# Tuning a minibinder against CMR1

A phenylalanine on a strand of CMR1, a DNA damage-binding protein from Suillineae fungi, is the landmark of this binding site. Leucines accompany it, and the surrounding loops offer charged side chains and backbone groups for hydrogen bonding. All structures and binding outcomes here come from computation, not measurement.

The target sequence, possibly one domain of the protein: MKTSSDVFAVTQDNNIIYTGSRAGIVQRFDSRITSTKGDRIFNDPRTTQNNSVTNLKIFYDWQLLTSNIDGSLAMFDLRFPSNRTPIMSFTGNINTYITKTPIAVDPHEQFLFAAGQDRRIRLWSLRTGGPPLLSPASVFQKPFEDPVRALQVVEEQEGVLGLWATSGAALHKYNLGQTMEEEFEGMER

The starting minibinder: SIREKYVKLVEKILGMDADEIRKEMIKAGVISPNEKVDIKHFAKNLSVLKDSDSKREKKILFNLLMQSFPGFPKDFFDAIEEVVEKLDQ

Modelled complex:
């Protein structure tokens, strides 16, 4: 099967494949059927502006996180594919149709991280949505010298998340809950 | 004690909006009137922490709160931790 627009994001839950296109269209396909066109879901009216889907991620078996090139982050209910309204939005991310920016989620799916066009990282609660948890005056205040291209979140120890970020040729690490200045040239200990 | 004062303050400000929280924190001496503090983000973070039913989430949120507002007294953060733990009962 062919889509009507370039596919920028893909994710899969069992036999169902979800795609996000350059035009901003989210579709689902049954992987067991080789000749079926995908169903367009959620029918977001903003798709007429080439608001490309840049990331898709499934949470809790029934939620689909979408990110768009306009910087929007939203959670949709997969059980109601005809519903045009997200169940949750994550506000304050910055992108103005320039480039894909990365997202990351902690291992227990409680916190969402995203890098913005402004070369800053923001953090949200996946439980509550809305504005970011950290202000511009927090540990993430200083913008990176180069665009952030990759993010990864790990659990260093109970109550402390490790955030890895790439910016240009540099790899940065932050421990959330402690102030830690690290160069990637040596062991932390 | 200052700890008991801050526990009462924390119990009072849970659920208040940012403007009310600022007034109470100034009155209690946690911040000065001239201090540039992002009370909206403090209120949001405190609200998300208060309503959590996950010990892991609470610990991460509490640590983020301390890291985000390093100018607040340690006894104030100890009071927040004490009050939030009581809400789990």
């Amino acid at each position: 099967m062919k889509t009507s627009s370039d596919v920028f994001a893909v994710t899969q839950d069992n036999n169902i494949i979800y795609t996000g296109s350059r035009a901003g269209i989210v579709q689902r396909f049954d992987s067991r059927i080789t000749s079926t066109k995908g169903d367009r879901i959620f029918n977001d009216p903003r798709t007429t502006q080439n608001n490309s889907v840049t990331n898709l991620k499934i949470f809790y078996d029934w939620q689909l996180l979408t990110s768009n090139i306009d910087g929007s982050l939203a959670m949709f209910d997969l059980r109601f594919p005809s519903n045009r309204t997200p169940i949750m939005s994550f506000t304050g991310n910055i992108n103005t149709y320039i480039t894909k920016t990365p997202i990351a989620v902690d291992p227990h799916e409680q916190f969402l991280f995203a890098a913005g066009q402004d070369r800053r990282i923001r953090l949200w609660s996946l439980r509550t949505g809305g504005p970011p948890l950290l202000s511009p005056a927090s540990v993430f205040q200083k913008p990176f010298e180069d665009p952030v291209r990759a993010l990864q979140v790990v659990e260093e120890q109970e109550g402390v998340l490790g955030l890895w970020a790439t910016s240009g040729a540099a790899l940065h690490k932050y421990n959330l809950g402690q102030t830690m200045e690290e160069e990637f040239e040596g062991m932390e200990r | 004690s200052i700890r008991e004062k801050y526990v009462k303050l924390v119990e009072k400000i849970l659920g208040m909006d940012a403007d009310e929280i600022r007034k109470e924190m100034i009155k209690a001496g946690v911040i000065s009137p001239n201090e540039k503090v992002d009370i909206k983000h403090f209120a949001k973070n405190l609200s998300v922490l208060k309503d959590s039913d996950s010990k892991r989430e609470k610990k991460i949120l509490f640590n983020l709160l301390m890291q985000s507002f390093p100018g607040f007294p340690k006894d104030f953060f100890d009071a927040i931790e004490e009050v939030v733990e009581k809400l789990d009962q």

The binder has 89 residues, so every residue numbered above 100 below belongs to the target. Binder helix 4 lays Ile60 and Leu61 against that phenylalanine, Phe111, while helix 3 follows the target loop from Arg127 to Ser135. Each candidate makes a few swaps in the template, meaning the best design so far, and is compared with it.

## 1. V48I, S54N, R56E and N63Y

Together, V48I, S54N, R56E and N63Y give a far poorer predicted binder. It has no reliable pose, so only the old contacts offer clues. In the template, Val48 rests on Thr128 and Leu133, Ser54 hydrogen-bonds to Gln110, and Asn63 bonds to the Gly159 backbone. Arg56 forms salt bridges with the target's Asp106 and Glu155. A glutamate facing those acids would probably be repelled, though the other swaps may also contribute.

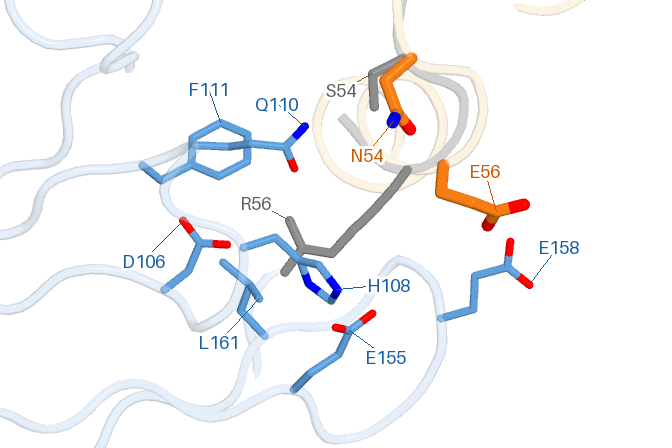
R56E and S54N are laid onto the template's pose near target Asp106, Gln110 and Glu155, with old side chains gray, new ones orange and target residues blue. These views use one predicted model apiece and draw its polar contacts as dashes; the description keeps to bonds found in a majority of the models.

## 2. K44H and I60V

The candidate with K44H and I60V is a better predicted binder. On helix 3, Lys44 hydrogen-bonds to the backbone of Gly129. His44 bonds to the backbone of Pro131 instead, still lying against Pro131 and Leu133. On helix 4, Val60 keeps the isoleucine's partners, Phe111, Gly159 and Leu161, with one carbon fewer.

Nearby, Asn45 moves its hydrogen bond from the backbone of Leu133 to that of Leu134, and Leu61 gains contact with Leu133. The more compact side chains may let the helices settle differently, but neither swap can be credited alone. Both go into the template.

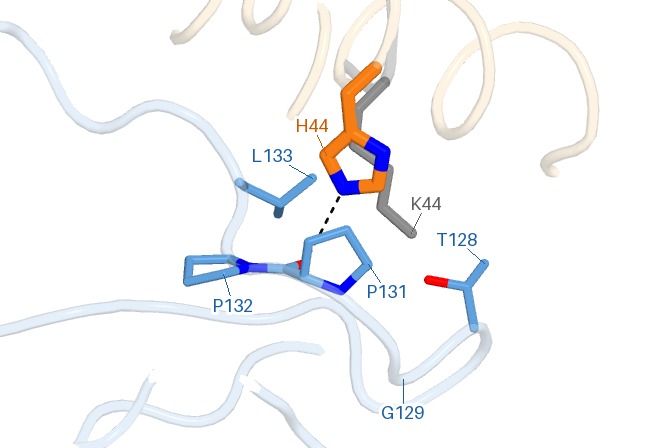
K44H is shown beside target Gly129, Pro131 and Leu133.

## 3. S54A and L61I

With S54A and L61I, the design becomes a much poorer predicted binder. Alanine lacks the hydroxyl through which loop residue Ser54 can bond to Gln110, and it only grazes that residue. Ile61 still meets Phe111 but loses the leucine's contact with Leu133. Isoleucine branches closer to the backbone, so it may be equally greasy yet badly shaped for spanning those target residues. Neither swap is kept.

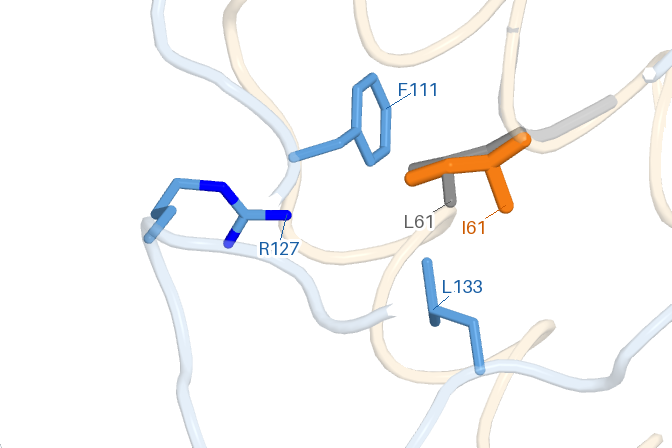
L61I appears with target Phe111, Arg127 and Leu133.

## 4. N45D, E57R, Q67K and F69H

A far poorer predicted binder results from N45D, E57R, Q67K and F69H, and its placement is uncertain. In the template, Glu57 on helix 4 forms a salt bridge with Arg127, so E57R would bring two positive charges together. The swaps at Asn45 and Gln67 put charges where neutral amides bond to target backbone, and F69H makes a contact with Leu134 more polar. Any of these could hurt, and the template stands.

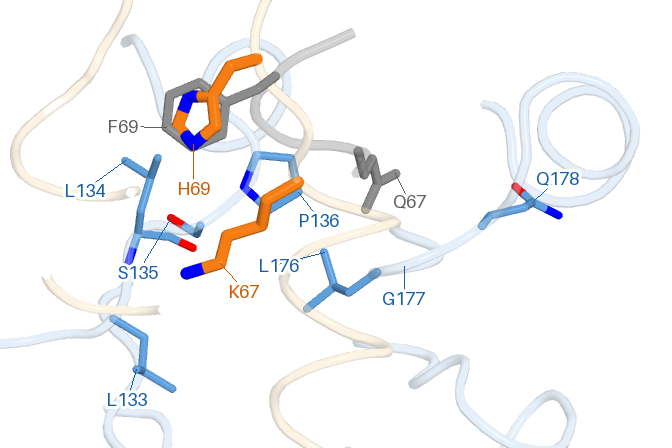
Q67K and F69H are overlaid on the template's pose near target Leu134, Pro136, Leu176 and Gly177.

## 5. N45R and E57N

Pairing N45R with E57N yields a much poorer predicted binder, with no dependable pose to inspect. Asn45 normally sits close against Leu133 and Leu134, where a long arginine may be hard to fit. Asn57 is neutral and shorter than glutamate, so it cannot reproduce the salt bridge to Arg127. Both swaps are dropped.

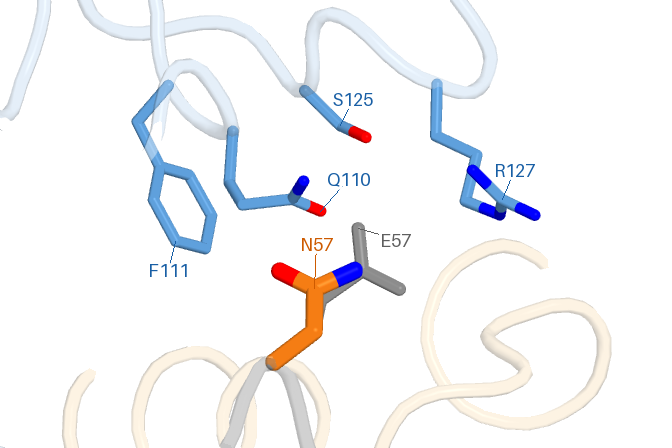
E57N is drawn with target Gln110, Phe111 and Arg127.

## 6. L61I and F69M

L61I and F69M make this candidate a far poorer predicted binder. Ile61 again holds Phe111 and lets go of Leu133. In the loop after helix 4, Met69 hardly reaches Leu134, against which the phenylalanine rests. His44 also loses Leu133. Seeing the same lost contact at position 61 as in candidate 3 strengthens the case for leucine, although L61I is never tested alone.

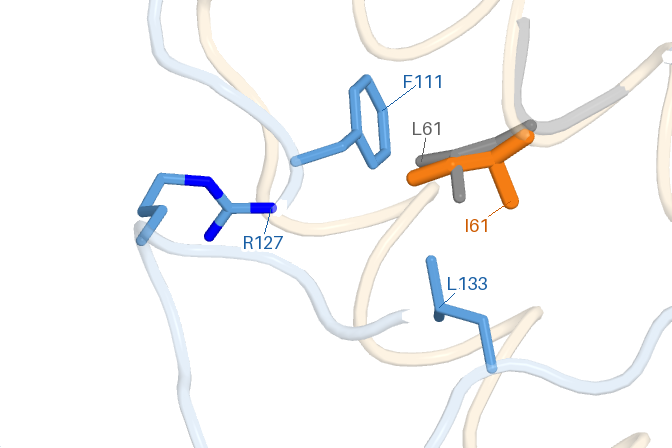
Target Phe111, Arg127 and Leu133 are shown around L61I.

## 7. H44Y, V48Q, E57Q and S68I

The combination of H44Y, V48Q, E57Q and S68I is a much poorer predicted binder. It does add hydrogen bonds, from Tyr44 to the Gly129 backbone and from Gln48 to Thr128. However, position 48 loses its backbone bond to Arg127, and Gln57 touches Gln110 and Phe111 without the salt bridge. At the end of helix 4, Ile68 gives up serine's contact with Leu134 and merely brushes Leu133. A reasonable reading is that the new bonds cannot make up for releasing Arg127.

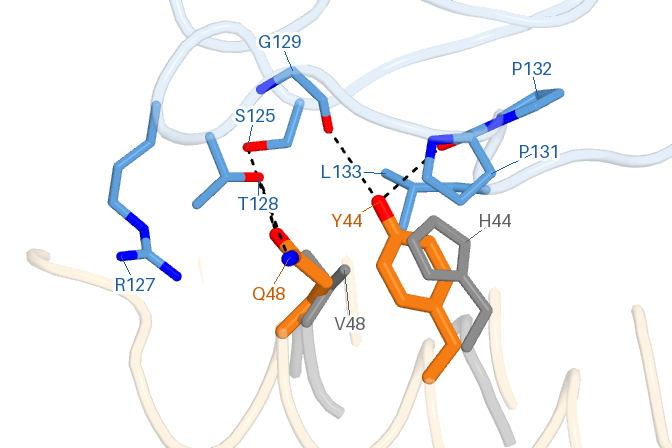
H44Y and V48Q appear along the target loop containing Arg127, Thr128, Gly129 and Pro131.

## 8. S52W, E57D, S68R and F69Y

Swapping in S52W, E57D, S68R and F69Y produces a far poorer predicted binder that cannot be placed with confidence. In the template, loop residue Ser52 is only just in reach of Arg127, while Ser68 and Phe69 lie against Leu134. All three grow, which could crowd the interface. Asp57 keeps its charge but may be too short to pair well with Arg127.

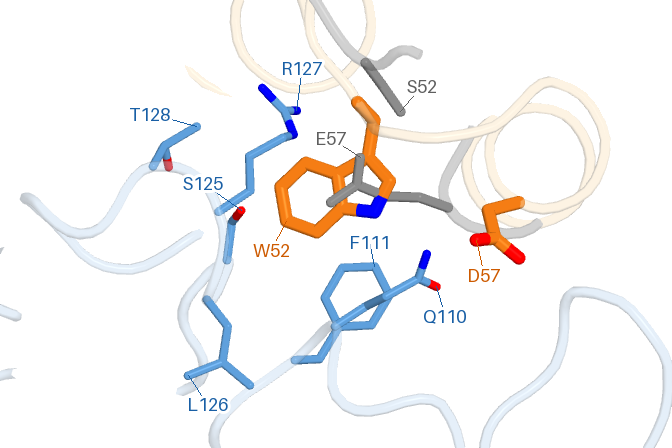
E57D and S52W are laid onto the template's pose beside target Gln110, Phe111 and Arg127.

## 9. S54G and E57D

This candidate carries S54G and E57D and is a much poorer predicted binder. No trustworthy pose emerges. Glycine removes the side chain at the Gln110 contact and tends to loosen a loop, while aspartate pulls the charge back by one carbon. The target's Gln110 touches both original residues, so the swaps may weaken the same corner of the interface.

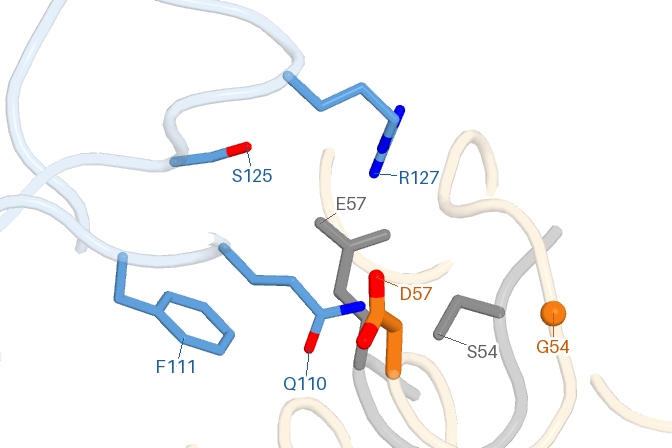
E57D and S54G are superimposed on the template's pose near target Gln110 and Arg127.

## 10. V48Y and Q67Y

Two tyrosines, V48Y and Q67Y, leave the design a far poorer predicted binder. Tyr48 keeps the backbone bond to Arg127 but trades Thr128 for Ser125. Its helix neighbor His44 loses the bond to Pro131, which suggests that the bulky ring disturbs the seating of helix 3. On helix 4, Tyr67 stays against Leu176 and Gly177 but lacks glutamine's contact with Pro136 and its bonds to the Asn175 and Gly177 backbone.

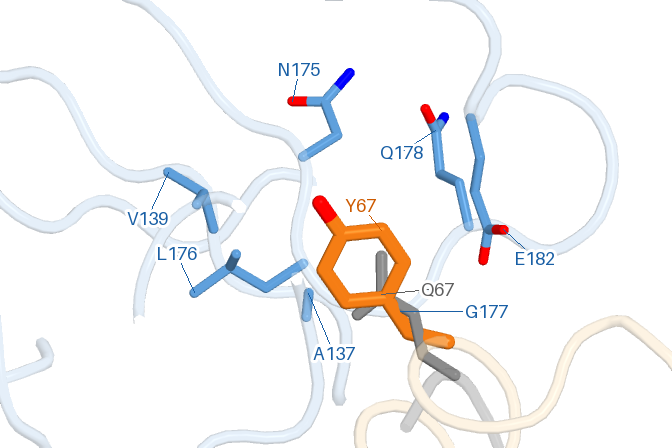
Q67Y is shown with target Asn175, Leu176 and Gly177.

## 11. S52D and E57D

S52D with E57D gives a much poorer predicted binder, again without a reliable pose. Extra negative charge near the target's Arg127 might look helpful, but salt bridges depend on distance and direction. Every candidate containing E57D fares badly despite different companion swaps, which points to the length of Glu57 without proving it.

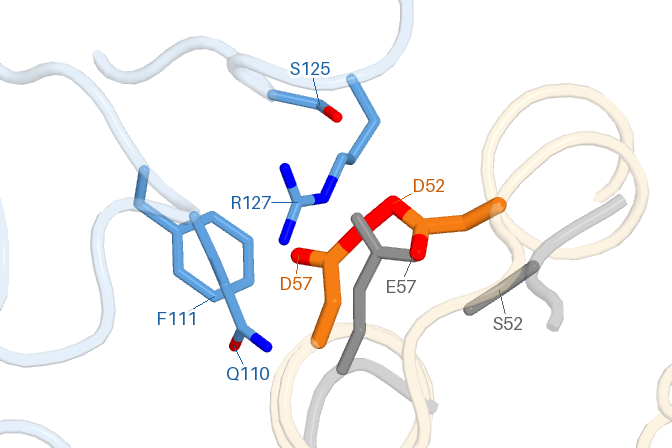
E57D and S52D appear near target Gln110, Ser125 and Arg127.

## 12. N63D and S68V

After N63D and S68V, the candidate is a poorer predicted binder, though the drop is smaller than the earlier ones. Position 63 on helix 4 switches its hydrogen bond from the backbone of Gly159 to that of Gln178, perhaps because aspartate cannot donate a bond as asparagine does. Val68 touches Ser135 in place of Leu134. Asn45 also loses Leu134, and Leu64 loses Leu176. New bonds from Arg56 to His108 and from Lys59 to the Glu158 backbone apparently do not compensate.

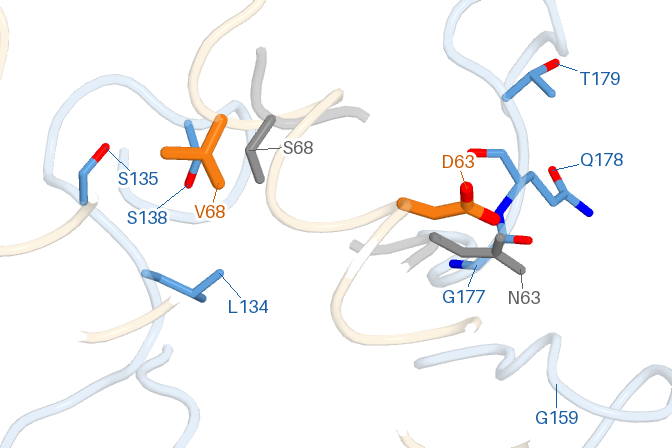
N63D and S68V are drawn among target Leu134, Ser135, Gly159 and Gln178.

## 13. N45L and R56L

Introducing N45L and R56L makes a far poorer predicted binder. Leu45 touches Leu133, but its side chain cannot bond to the Leu134 backbone. Leu56 meets His108, Gly159 and Leu161 while giving up the salt bridges to Asp106 and Glu155 and the bond to Gln110. The whole binder shifts, and His44 and Val48 come off Leu133. The lost polar contacts may have helped hold it in register. Candidate 2 remains the template.

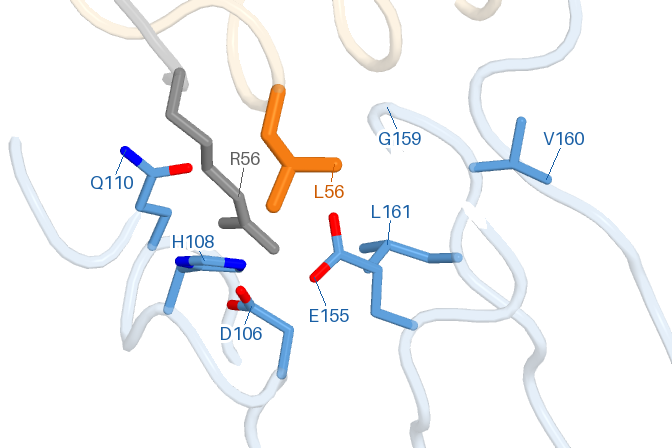
R56L is shown with target Asp106, His108, Glu155 and Leu161.

## 14. H41N, R56Y, Q67I and S68N

The set H41N, R56Y, Q67I and S68N gives a better predicted binder. Tyr56 gives up arginine's salt bridges but hydrogen-bonds to Asp106 and nestles among His108, Gln110, Phe111, Glu155, Gly159 and Leu161. Unlike leucine or glutamate, both arginine and tyrosine can reach an acid and donate a hydrogen bond, which may be what this pocket favors.

On helix 3, Asn41 replaces histidine's contact with Leu134 by a bond to the Leu133 backbone and a contact with Ser135. Asn68 keeps serine's contact with Leu134 and adds bonds to the backbone of Leu133 and Ser135. Ile67 sheds glutamine's hydrogen bonds and lies against hydrophobic Phe140 and Leu176. Elsewhere, Asp38 gains a bond to Ser135, and Asn45 returns its bond to the Leu133 backbone. The gain cannot be divided among the four swaps, and all enter the template.

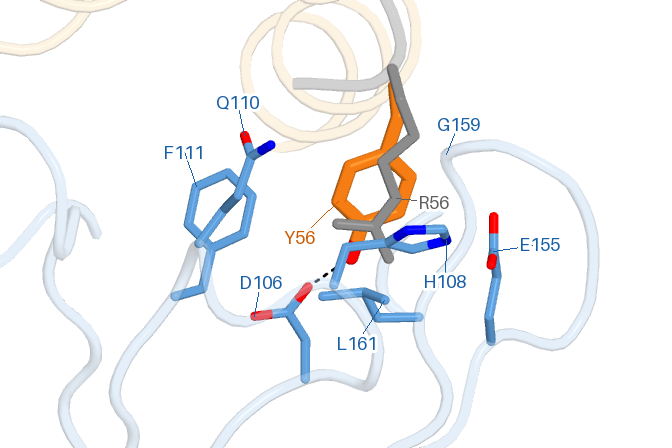
R56Y appears among target Asp106, His108, Phe111, Glu155 and Leu161.

## 15. V48D and S54Y

Adding V48D and S54Y results in a much poorer predicted binder. Asp48 retains the backbone bond to Arg127 but loses valine's contact with Thr128. Ser54 only skims Gln110 in this template, whereas Tyr54 rests on it and bonds to His108. Meanwhile, Asp38 loses Ser135, and Asn41 loses both Leu133 and Ser135. A charge at position 48 may unsettle helix 3, though the tyrosine could share the blame. Neither swap is kept.

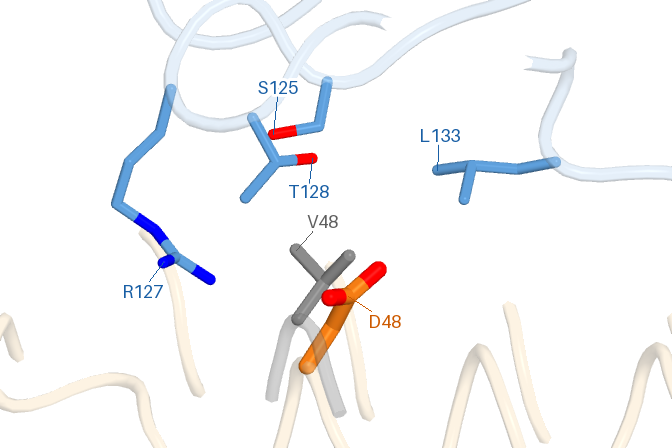
V48D is shown beside target Arg127, Thr128 and Leu133.

## What this target wants

The best design is candidate 14, a far better predicted binder than the start, with a confidently modelled interface. It carries H41N, K44H, R56Y, I60V, Q67I and S68N.

Its sequence: SIREKYVKLVEKILGMDADEIRKEMIKAGVISPNEKVDIKNFAHNLSVLKDSDSKYEKKVLFNLLMINFPGFPKDFFDAIEEVVEKLDQ

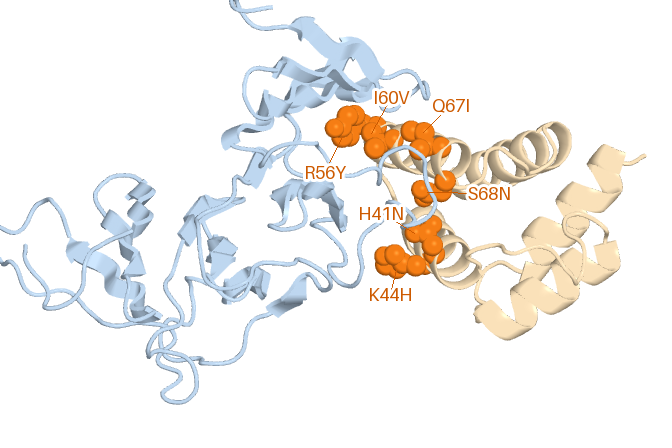
The final complex shows the target in pale blue and the binder in pale orange, with side chains that differ from the start as orange spheres.

Because the swaps always come in groups, preferences at single positions are inferences. The predictions favor an aliphatic face on binder helix 4: Val60 and Leu61 on Phe111, Leu64 on Leu123 and Leu133, and Ile67 on Phe140 and Leu176. Beside that face, they favor a large hydrogen-bond donor at position 56, tyrosine in the best design, and glutamate at 57 to reach Arg127. Lys59 pairs with Glu158.

Along the target's loops, the predictions favor compact polar side chains that bond to backbone: Asn41, Asn45 and Asn68 around Leu133, His44 at Pro131, and Asn63 at Gly159. A small hydrophobic valine suits position 48.

The changes to avoid, judging by the poorer predicted binders, are shortening, neutralizing or reversing the charge of Glu57, putting glutamate or leucine at 56, and putting isoleucine at 61. Replacing Asn45, Ser54, Asn63 or Phe69 also accompanies losses, as does adding bulk or charge at 48. A new contact is worth little in these models if the binder loses its hold on the target loop from Arg127 to Ser135.